# Reshaping a minibinder against a bacterial CBS domain protein

The target is a CBS domain-containing protein from bacteria; the sequence used may be a single domain of it. Its site combines a largely nonpolar helical surface with charged side chains and neighboring loops. A 74-residue minibinder meets this site with its first and fourth helices.

Target sequence: MEIGEIVELVMEREVPTVSEACSLEAVMNTMHSFQHSRLVYVVNEKKELTGTISLDMLVRHILPHKFEPRIHPRRLLGMVTHETARDIMLKKPVTATEDEDVELVLKRMIDANVKEIAILNSKRKVITDLTMLDLLKSLPDL

Starting binder sequence: DRRERIDILRRYFRRVISDAEFRRLIRSLARGEYGGEAERVRRRLDRLRAAGRLSDREVRFFKFYILYLYDLLN

The predicted pose of the binder on its target:
């Protein structure tokens, strides 16, 4: 079974993407707008995938390590200041293509300890993402 | 650490809910509930925005932090 067959079986969902140059507030807004997403995909000017940002990574950069009584919640983004998506993203995210074998992609995800994987076309653009559960549901003996 | 992050958020949430309300929110989220108490807090944020007590940006932050708390506890 190939990844492309699973892509056709899953419900179409919007894939949350941001440009490398966008602010962390914009990443937060994108992540919140896609209520099902805990991961945002970072793309370059050609819309090619260059990285990922998780909810935990984003909050670690926004939320101060220690409570400051004088800091209003609005000012939390002021403390994040000048960082962009590129500055905080995980580079070289684990990916797959539609013509790859599901079991081999599952092993790749397990070995890399990732729960979600971006599916790329031949132009390195994100077509969709899949969870480990999406792949496991496709296997007949489970 | 997770407990420290929850305590930081509790102190920020004091602007919109009491400590008792925050504890109820946390217990509800920890049970895997995203409605109930969380929905009550989201509605309160919307009311505070409508009353001019919170900006749109502030409401987005508080709602985002409810999502983060849910993920952190599950």
């Amino acid at each position: 079974m190939e990844i492309g067959e699973i892509v056709e079986l899953v419900m179409e969902r919007e894939v949350p993407t941001v440009s490398e140059a966008c602010s962390l507030e914009a990443v937060m807004n994108t992540m919140h707008s896609f209520q099902h997403s805990r991961l945002v995909y970072v793309v370059n000017e050609k819309k090619e995938l260059t990285g990922t940002i998780s909810l935990d990574m984003l909050v670690r950069h926004i939320l101060p390590h220690k409570f400051e009584p004088r800091i209003h919640p609005r000012r939390l983004l002021g403390m994040v200041t000048h960082e962009t998506a590129r500055d905080i993203m995980l580079k070289k995210p684990v990916t797959a293509t539609e013509d790859e074998d599901v079991e081999l992609v599952l092993k790749r995800m397990i070995d890399a300890n990732v729960k979600e994987i971006a599916i790329l076309n031949s132009k390195r653009k994100v077509i969709t993402d899949l969870t480990m559960l999406d792949l496991l549901k496709s296997l007949p003996d489970l | 650490d997770r407990r420290e992050r929850i305590d930081i958020l509790r102190r920020y949430f004091r602007r919109v809910i009491s400590d008792a309300e925050f504890r109820r929110l946390i217990r509800s989220l920890a049970r895997g509930e995203y409605g109930g108490e969380a929905e009550r807090v989201r509605r309160r944020l919307d009311r505070l925005r409508a009353a001019g007590r919170l900006s749109d940006r502030e409401v987005r932050f508080f709602k985002f932090y409810i999502l983060y708390l849910y993920d952190l506890l599950n």

All structures and changes in binding described here are predicted, and none is measured. Each mutant is built on the running best, initially the starting design, and compared with it. Replaced residues always belong to the binder, and the partners they touch belong to the target.

## R5K/F61L/Y65K/L67V

Arg5 lies against the like-charged target Arg60, Phe61 against Met28 and Leu77, and Tyr65 against Leu63, while Leu67 grazes Leu55. The mutant scores below the starting design, and its placement on the target is uncertain. Putting lysine beside the nonpolar target Leu63 may contribute.

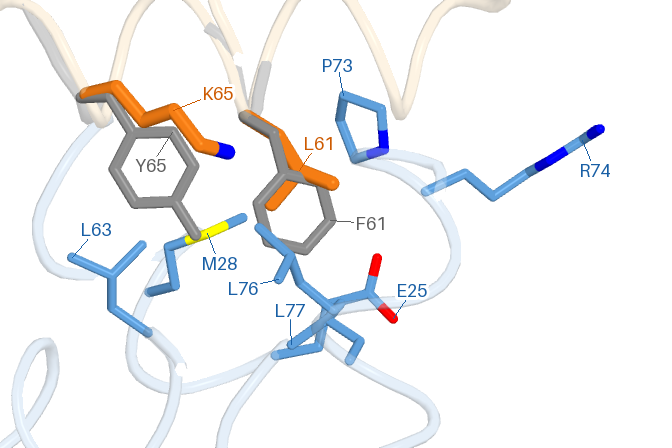
F61L and Y65K are laid onto the earlier pose near target Met28, Leu63 and Leu77, with old side chains gray, new ones orange and target residues blue. Here and below, any dashes link polar atoms that lie close in one sampled model; the description keeps to bonds found in a majority of the models.

## Y12E/E58D/L67R

Tyr12 rests on target Phe67, Pro73 and Leu76, Glu58 meets Arg74, and Leu67 sits at the interface's edge. The calculation disfavors the mutant and yields no reliable complex. Glutamate is plausibly a poor substitute for a ring among nonpolar partners.

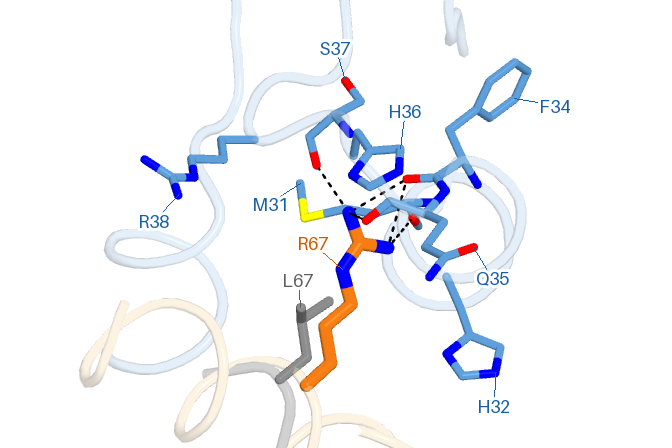
L67R is shown near target His32, His36 and Arg38.

## R15Q/R57G/R60Q/F61D

Arg15 hydrogen-bonds to target His72, Arg57 and Arg60 both form salt bridges with Glu25, and Phe61 covers Met28 and Leu77. Binding is predicted to weaken, with no dependable pose. Aspartate would bring charge onto a greasy surface, and glycine tends to destabilize helices; either could matter.

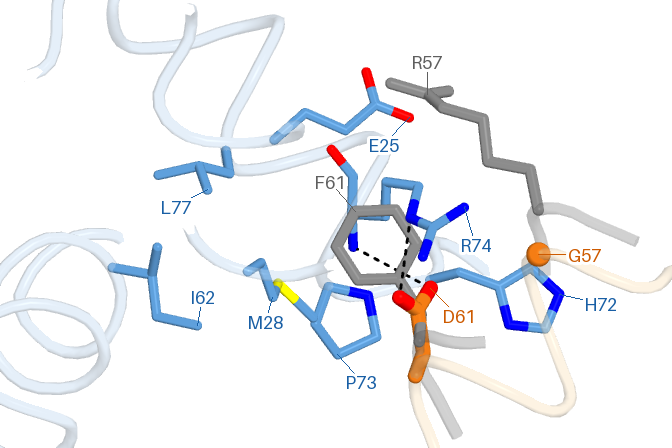
F61D and R57G are shown with target Glu25, Met28 and Leu77.

## K63R/F64N/Y70F

Lys63 and Tyr70 only brush target His32 and Arg38, respectively, whereas Phe64 sits among Met28, Met31, Leu55, Leu58 and Val59. The result is a predicted loss, and the binder cannot be placed with confidence. A small polar asparagine in that hydrophobic pocket is the likeliest cause.

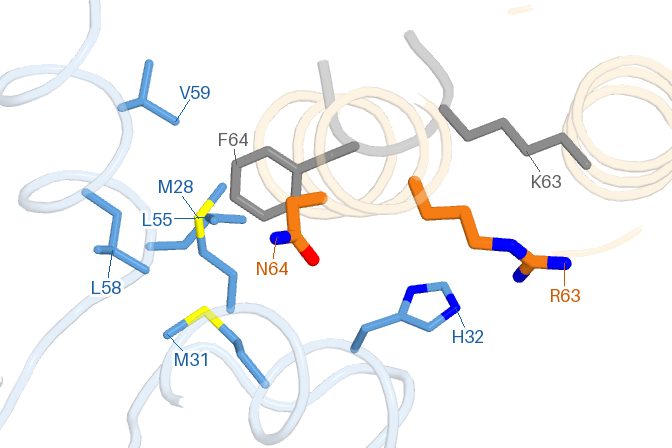
F64N and K63R are shown with target Met28, Met31, His32 and Leu55.

## L9V/F64W/Y68W

Leu9 touches target Leu63, Phe64 occupies the pocket, and Tyr68 leans on Val59. This mutant scores below the starting design and has no trustworthy pose. The replacements keep their hydrophobic character, so shape may be at issue: tryptophan could be too large for the pocket.

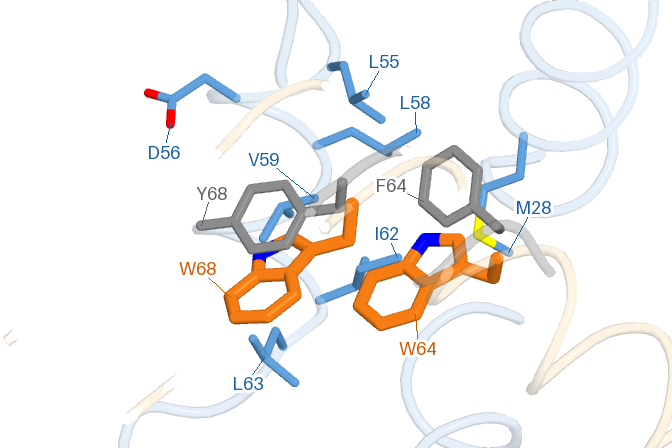
F64W and Y68W are shown with target Met28, Leu55 and Val59.

## E58S/R60F/L67R

Glu58 contacts target Arg74, Arg60 pairs with Glu25 and hydrogen-bonds to Asn29, and Leu67 skims Leu55. The replacements are predicted to impair binding, leaving the pose unresolved. Arginine at binder position 67 might be repelled by target Arg38, though this is not tested alone.

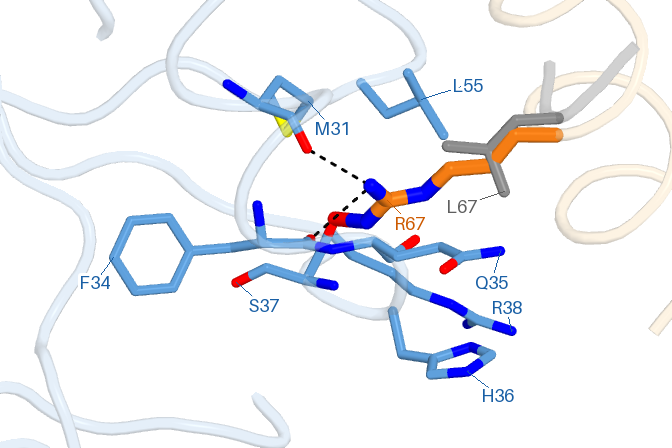
L67R is shown near target His36, Arg38 and Leu55.

## R60V/F61L/F64L

Arg60 makes polar contacts with target Glu25 and Asn29, while Phe61 and Phe64 flank Met28. The calculation shows a large gain, and this mutant becomes the running best.

Val60 gives up the salt bridge and lies against target Met28 and His32. Leu61 meets Met28 and Pro73, and Leu64 meets Met28, His32 and Leu55. Nearby, binder Lys63 gains contact with target His32, and binder Tyr65 with target Val59. Smaller aliphatic side chains probably let the fourth helix seat more snugly. The credit belongs to the set, especially as F61L also appeared in a disfavored mutant.

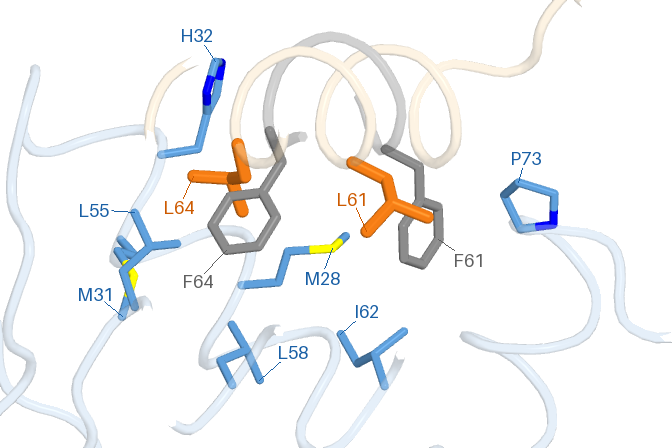
F64L and F61L are shown with target Met28, His32, Leu55 and Pro73.

## L9I/R42E/R57V/Y65F

Leu9 touches target Leu63, and Arg42, on the third helix, has no lasting partner. Arg57 contacts Leu77 and forms a salt bridge with Glu25, and Tyr65 covers Val59 and Leu63. The mutant is predicted to improve binding and becomes the running best, keeping the earlier R60V/F61L/F64L.

Val57 rests against target Glu25 and Val80, and Phe65 extends its contacts to Ile71. Ile9 only grazes Leu63, and Glu42 stays out of the interface. The first helix loses contact with target Phe67 while reaching Pro64 and Ile71. Better nonpolar fit at positions 57 and 65 is a reasonable explanation, though neither is isolated.

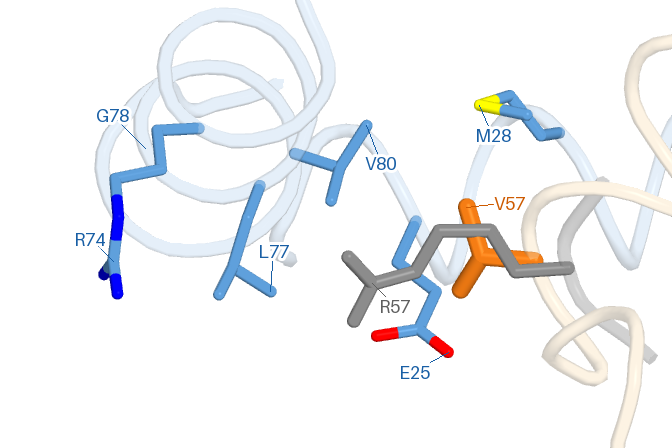
R57V is shown with target Glu25, Leu77 and Val80.

## I8L/V60H/L64I/L67E

Ile8 now touches target Pro64, and Val60 touches Met28 and His32. Leu64 sits among Met28, Met31, His32 and Leu55, and Leu67 meets Arg38 and Leu55. The mutant scores far below the running best, with no credible pose. Histidine may crowd position 60, and isoleucine, branching close to the backbone, may fit the pocket less well than leucine.

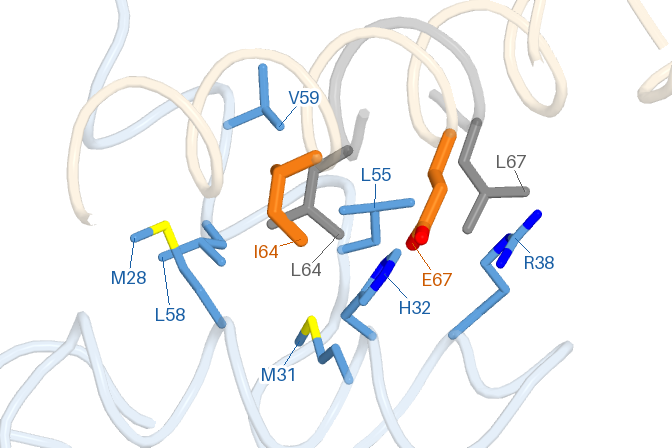
L64I and L67E are shown with target Met28, Met31, Arg38 and Leu55.

## V60Y/L64F/F65L/Y68M

Val60 and Leu64 share target Met28 and His32. Phe65 spans Val59, Leu63 and Ile71, and Tyr68 covers Leu55, Asp56 and Val59. A large predicted loss follows, and the arrangement of the complex is uncertain. Moving the rings from positions 65 and 68 to 60 and 64 probably puts bulk where there is little room.

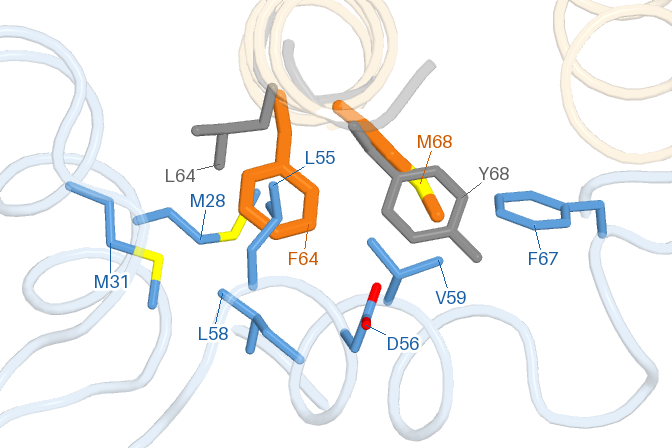
L64F and Y68M are shown with target Met28, Leu55, Asp56 and Val59.

## I9K/Y12F/L67M

Ile9 is in marginal contact with target Leu63, Tyr12 rests on Ile71, and Leu67 lies against Arg38 and Leu55. The calculation strongly disfavors this mutant.

Lys9 lies along target Leu63, Phe12 spreads over Leu63, Pro69, Arg70 and Ile71, and Met67 trades Arg38 for His32. Binder Ile8 loses target Pro64, and binder Val60 loses His32. These shifts do not clearly explain so large a loss, but they show that a broader footprint for one residue need not help.

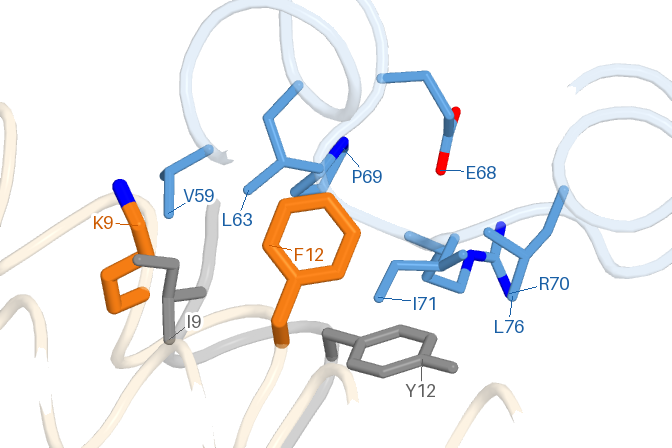
Y12F and I9K are shown with target Leu63, Pro69 and Ile71.

## I8M/L61M/L64A

Ile8 contacts target Pro64, Leu61 contacts Met28, Ile62 and Leu76, and Leu64 fills the pocket. Predicted binding falls sharply, and no reliable pose emerges. Alanine would leave much of the pocket empty, suggesting a limit to how small position 64 can be.

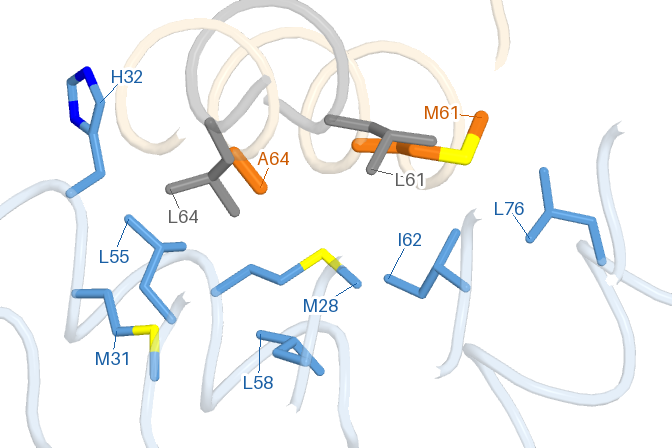
L64A and L61M are shown with target Met28, Leu55, Ile62 and Leu76.

## R11H/L64M/F65M/Y70N

Arg11 and Tyr70 lightly touch target Pro69 and Arg38, respectively. Leu64 holds the pocket, and Phe65 covers Val59, Leu63 and Ile71. The mutant scores far below the running best.

Met64 keeps target Met31, His32 and Leu55 but loses Met28, and Met65 retains only a faint contact with Leu63. His11 reaches Phe67 and Pro69, while Asn70 remains peripheral. Flexible methionines seem to reproduce neither leucine's fit nor the ring's coverage.

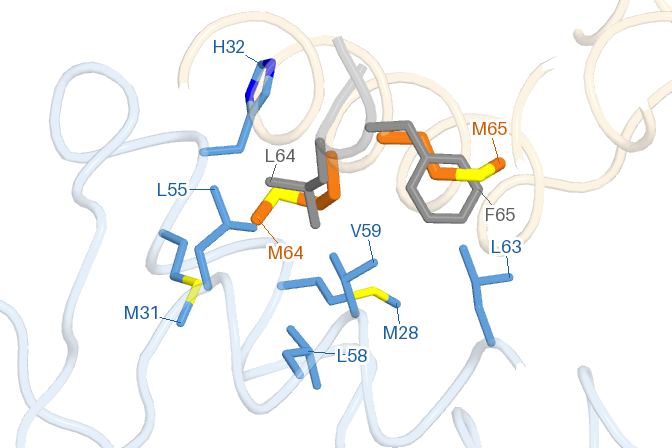
L64M and F65M are shown with target Met28, Val59 and Leu63.

## V57R/V60R/L64F

These replacements restore starting residues where Val57 touches target Glu25 and Val80, and where Val60 and Leu64 touch Met28 and His32. They are predicted to impair binding severely.

Both arginines recover their salt bridges with target Glu25, and Phe64 again reaches Leu58 and Val59. However, the pose shifts: binder Leu61 loses target Met28, and the first helix leaves Pro64 and Ile71 for Phe67. The salt bridges apparently cannot compensate for the seating that the smaller residues allow.

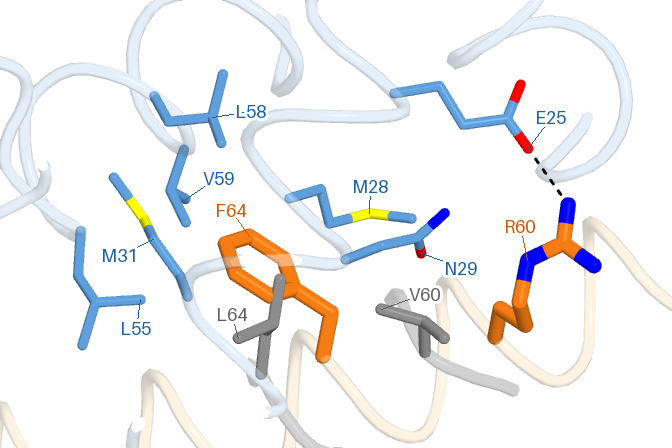
L64F and V60R are shown with target Glu25, Met28, Leu58 and Val59.

## R5G/L61Q/K63R/L64K

Arg5 lies against target Arg60 and Leu63, Lys63 touches His32, and Leu61 and Leu64 flank Met28. The predicted loss is large, and the binder's position is in doubt. Burying glutamine and lysine in place of the leucines would probably cost favorable interactions with water and return little.

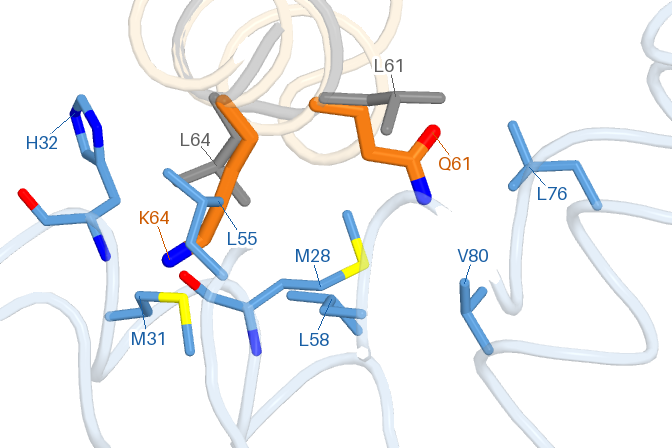
L64K and L61Q are laid onto the earlier pose near target Met28, Leu55 and Leu76.

## E4D/V60E/L67F

Glu4 touches target Lys66, Val60 touches Met28 and His32, and Leu67 touches Arg38 and Leu55. The mutant is disfavored by the calculation.

Phe67 adds target His36 and Ser37, but Asp4 has no stable partner and Glu60 only skims Met28, Asn29 and His32. Binder Lys63 and Leu64 both lose target His32. Loosening around that histidine may outweigh the ring's added reach.

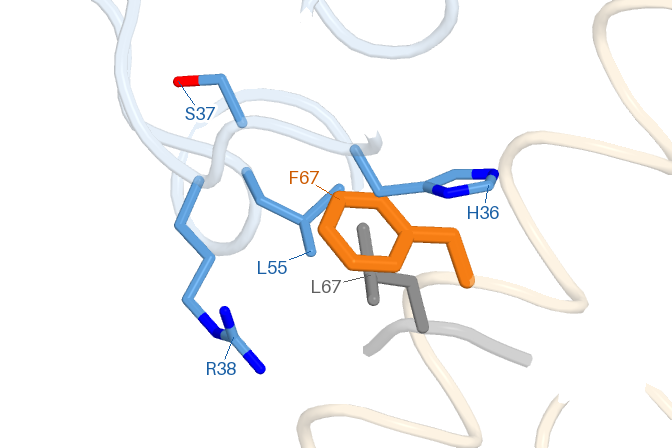
L67F is shown with target His36, Ser37, Arg38 and Leu55.

## R5L/V57R/D71Y

Arg5 sits beside target Arg60 and Leu63, Val57 meets Glu25 and Val80, and Asp71 forms a salt bridge with Arg38. The calculation gives a large loss.

Leu5 removes the like-charge pairing but makes little contact, and Tyr71 touches target Arg38 without the salt bridge. Arg57 pairs with Glu25 and hydrogen-bonds to the Leu77 backbone. As in the previous mutant carrying V57R, the pose shifts and the first helix leaves target Pro64 and Ile71. This recurrence suggests that arginine here favors the earlier seating.

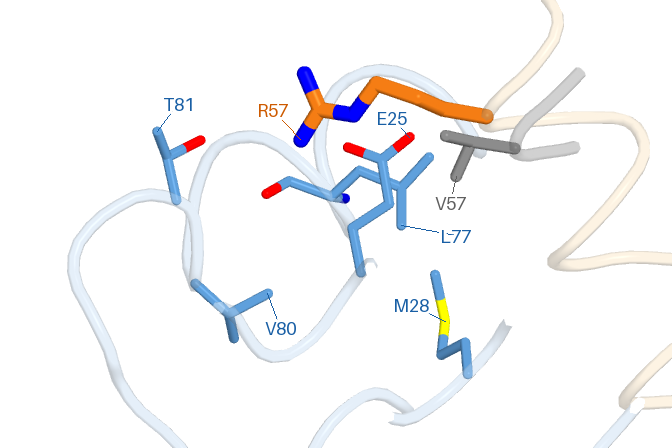
V57R is shown with target Glu25, Leu77 and Val80.

## R5V/Y12M/L64H/D71E

Arg5 contacts target Arg60 and Leu63, Tyr12 contacts Ile71, Leu64 occupies the pocket, and Asp71 pairs with Arg38. The mutant falls far below the running best in the calculation, without a dependable pose. A polar histidine ring in the hydrophobic pocket is the leading suspect.

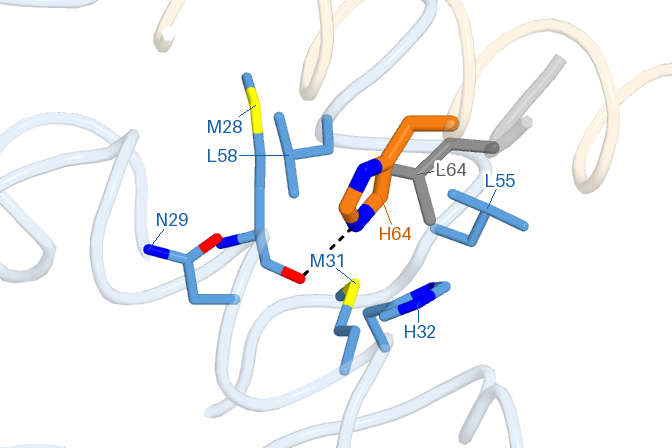
L64H is shown with target Met28, Met31, His32 and Leu55.

## Y12R/E58R/L61A/L67F

Tyr12 rests on target Ile71, and Glu58 grazes Leu76. Leu61 touches Met28, Ile62 and Leu76, and Leu67 touches Arg38 and Leu55. Binding is predicted to be much weaker.

Arg12 finds no consistent partner, Arg58 stays marginal, and Ala61 scarcely reaches target Met28 and Ile62. Phe67 adds Gln35 and His36, and binder Tyr68 gains a hydrogen bond to target Asp56. These additions probably cannot repay the nonpolar contact lost at positions 12 and 61.

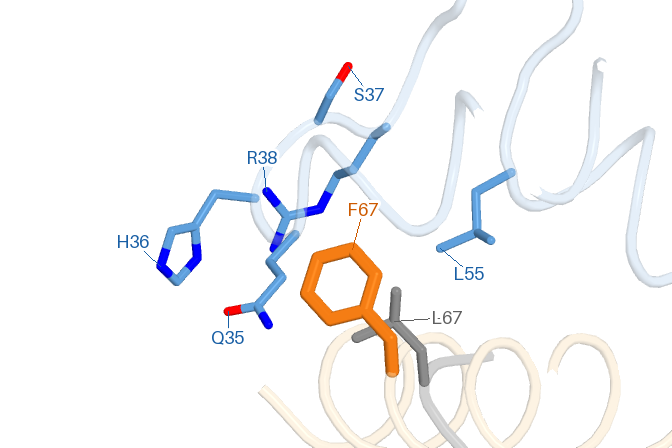
L67F is shown with target Gln35, His36, Arg38 and Leu55.

## What the predictions favor

The best design overall carries L9I/R42E/R57V/R60V/F61L/F64L/Y65F. It scores far above the starting design, and its interface is predicted with confidence.

Final binder sequence: DRRERIDIIRRYFRRVISDAEFRRLIRSLARGEYGGEAERVERRLDRLRAAGRLSDVEVVLFKLFILYLYDLLN

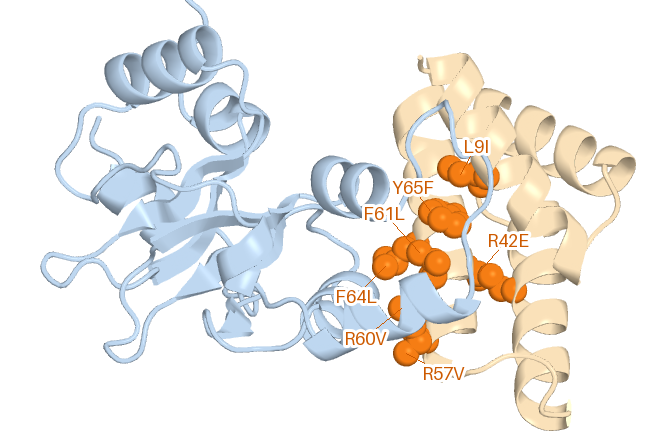
The final complex shows the target in pale blue and the binder in pale orange, with side chains that differ from the start as orange spheres.

Because replacements always came in groups, preferences at individual positions are inferences. The binder's fourth helix carries most of the interface. The predictions favor compact valines at 57, against target Glu25 and Val80, and at 60, against Met28 and His32. They favor leucines at 61, against Met28, Ile62 and Leu76, and at 64, among Met28, Met31, His32 and Leu55. Every mutant that replaces Leu64 scores far lower, whether the newcomer is smaller, larger, polar or simply shaped differently.

Around this center, the favored design keeps aromatic rings at binder positions 65 and 68 over target Val59 and its neighbors, with Leu67 and the Asp71 salt bridge at target Arg38. On the first helix, Ile8 meets target Pro64 and Tyr12 meets target Ile71.

The calculations argue against bulky or charged residues at binder positions 60 and 64, against polar residues or alanine at 61, and against restoring arginines to pair with target Glu25. Above all, they favor closely fitting aliphatic side chains around target Met28.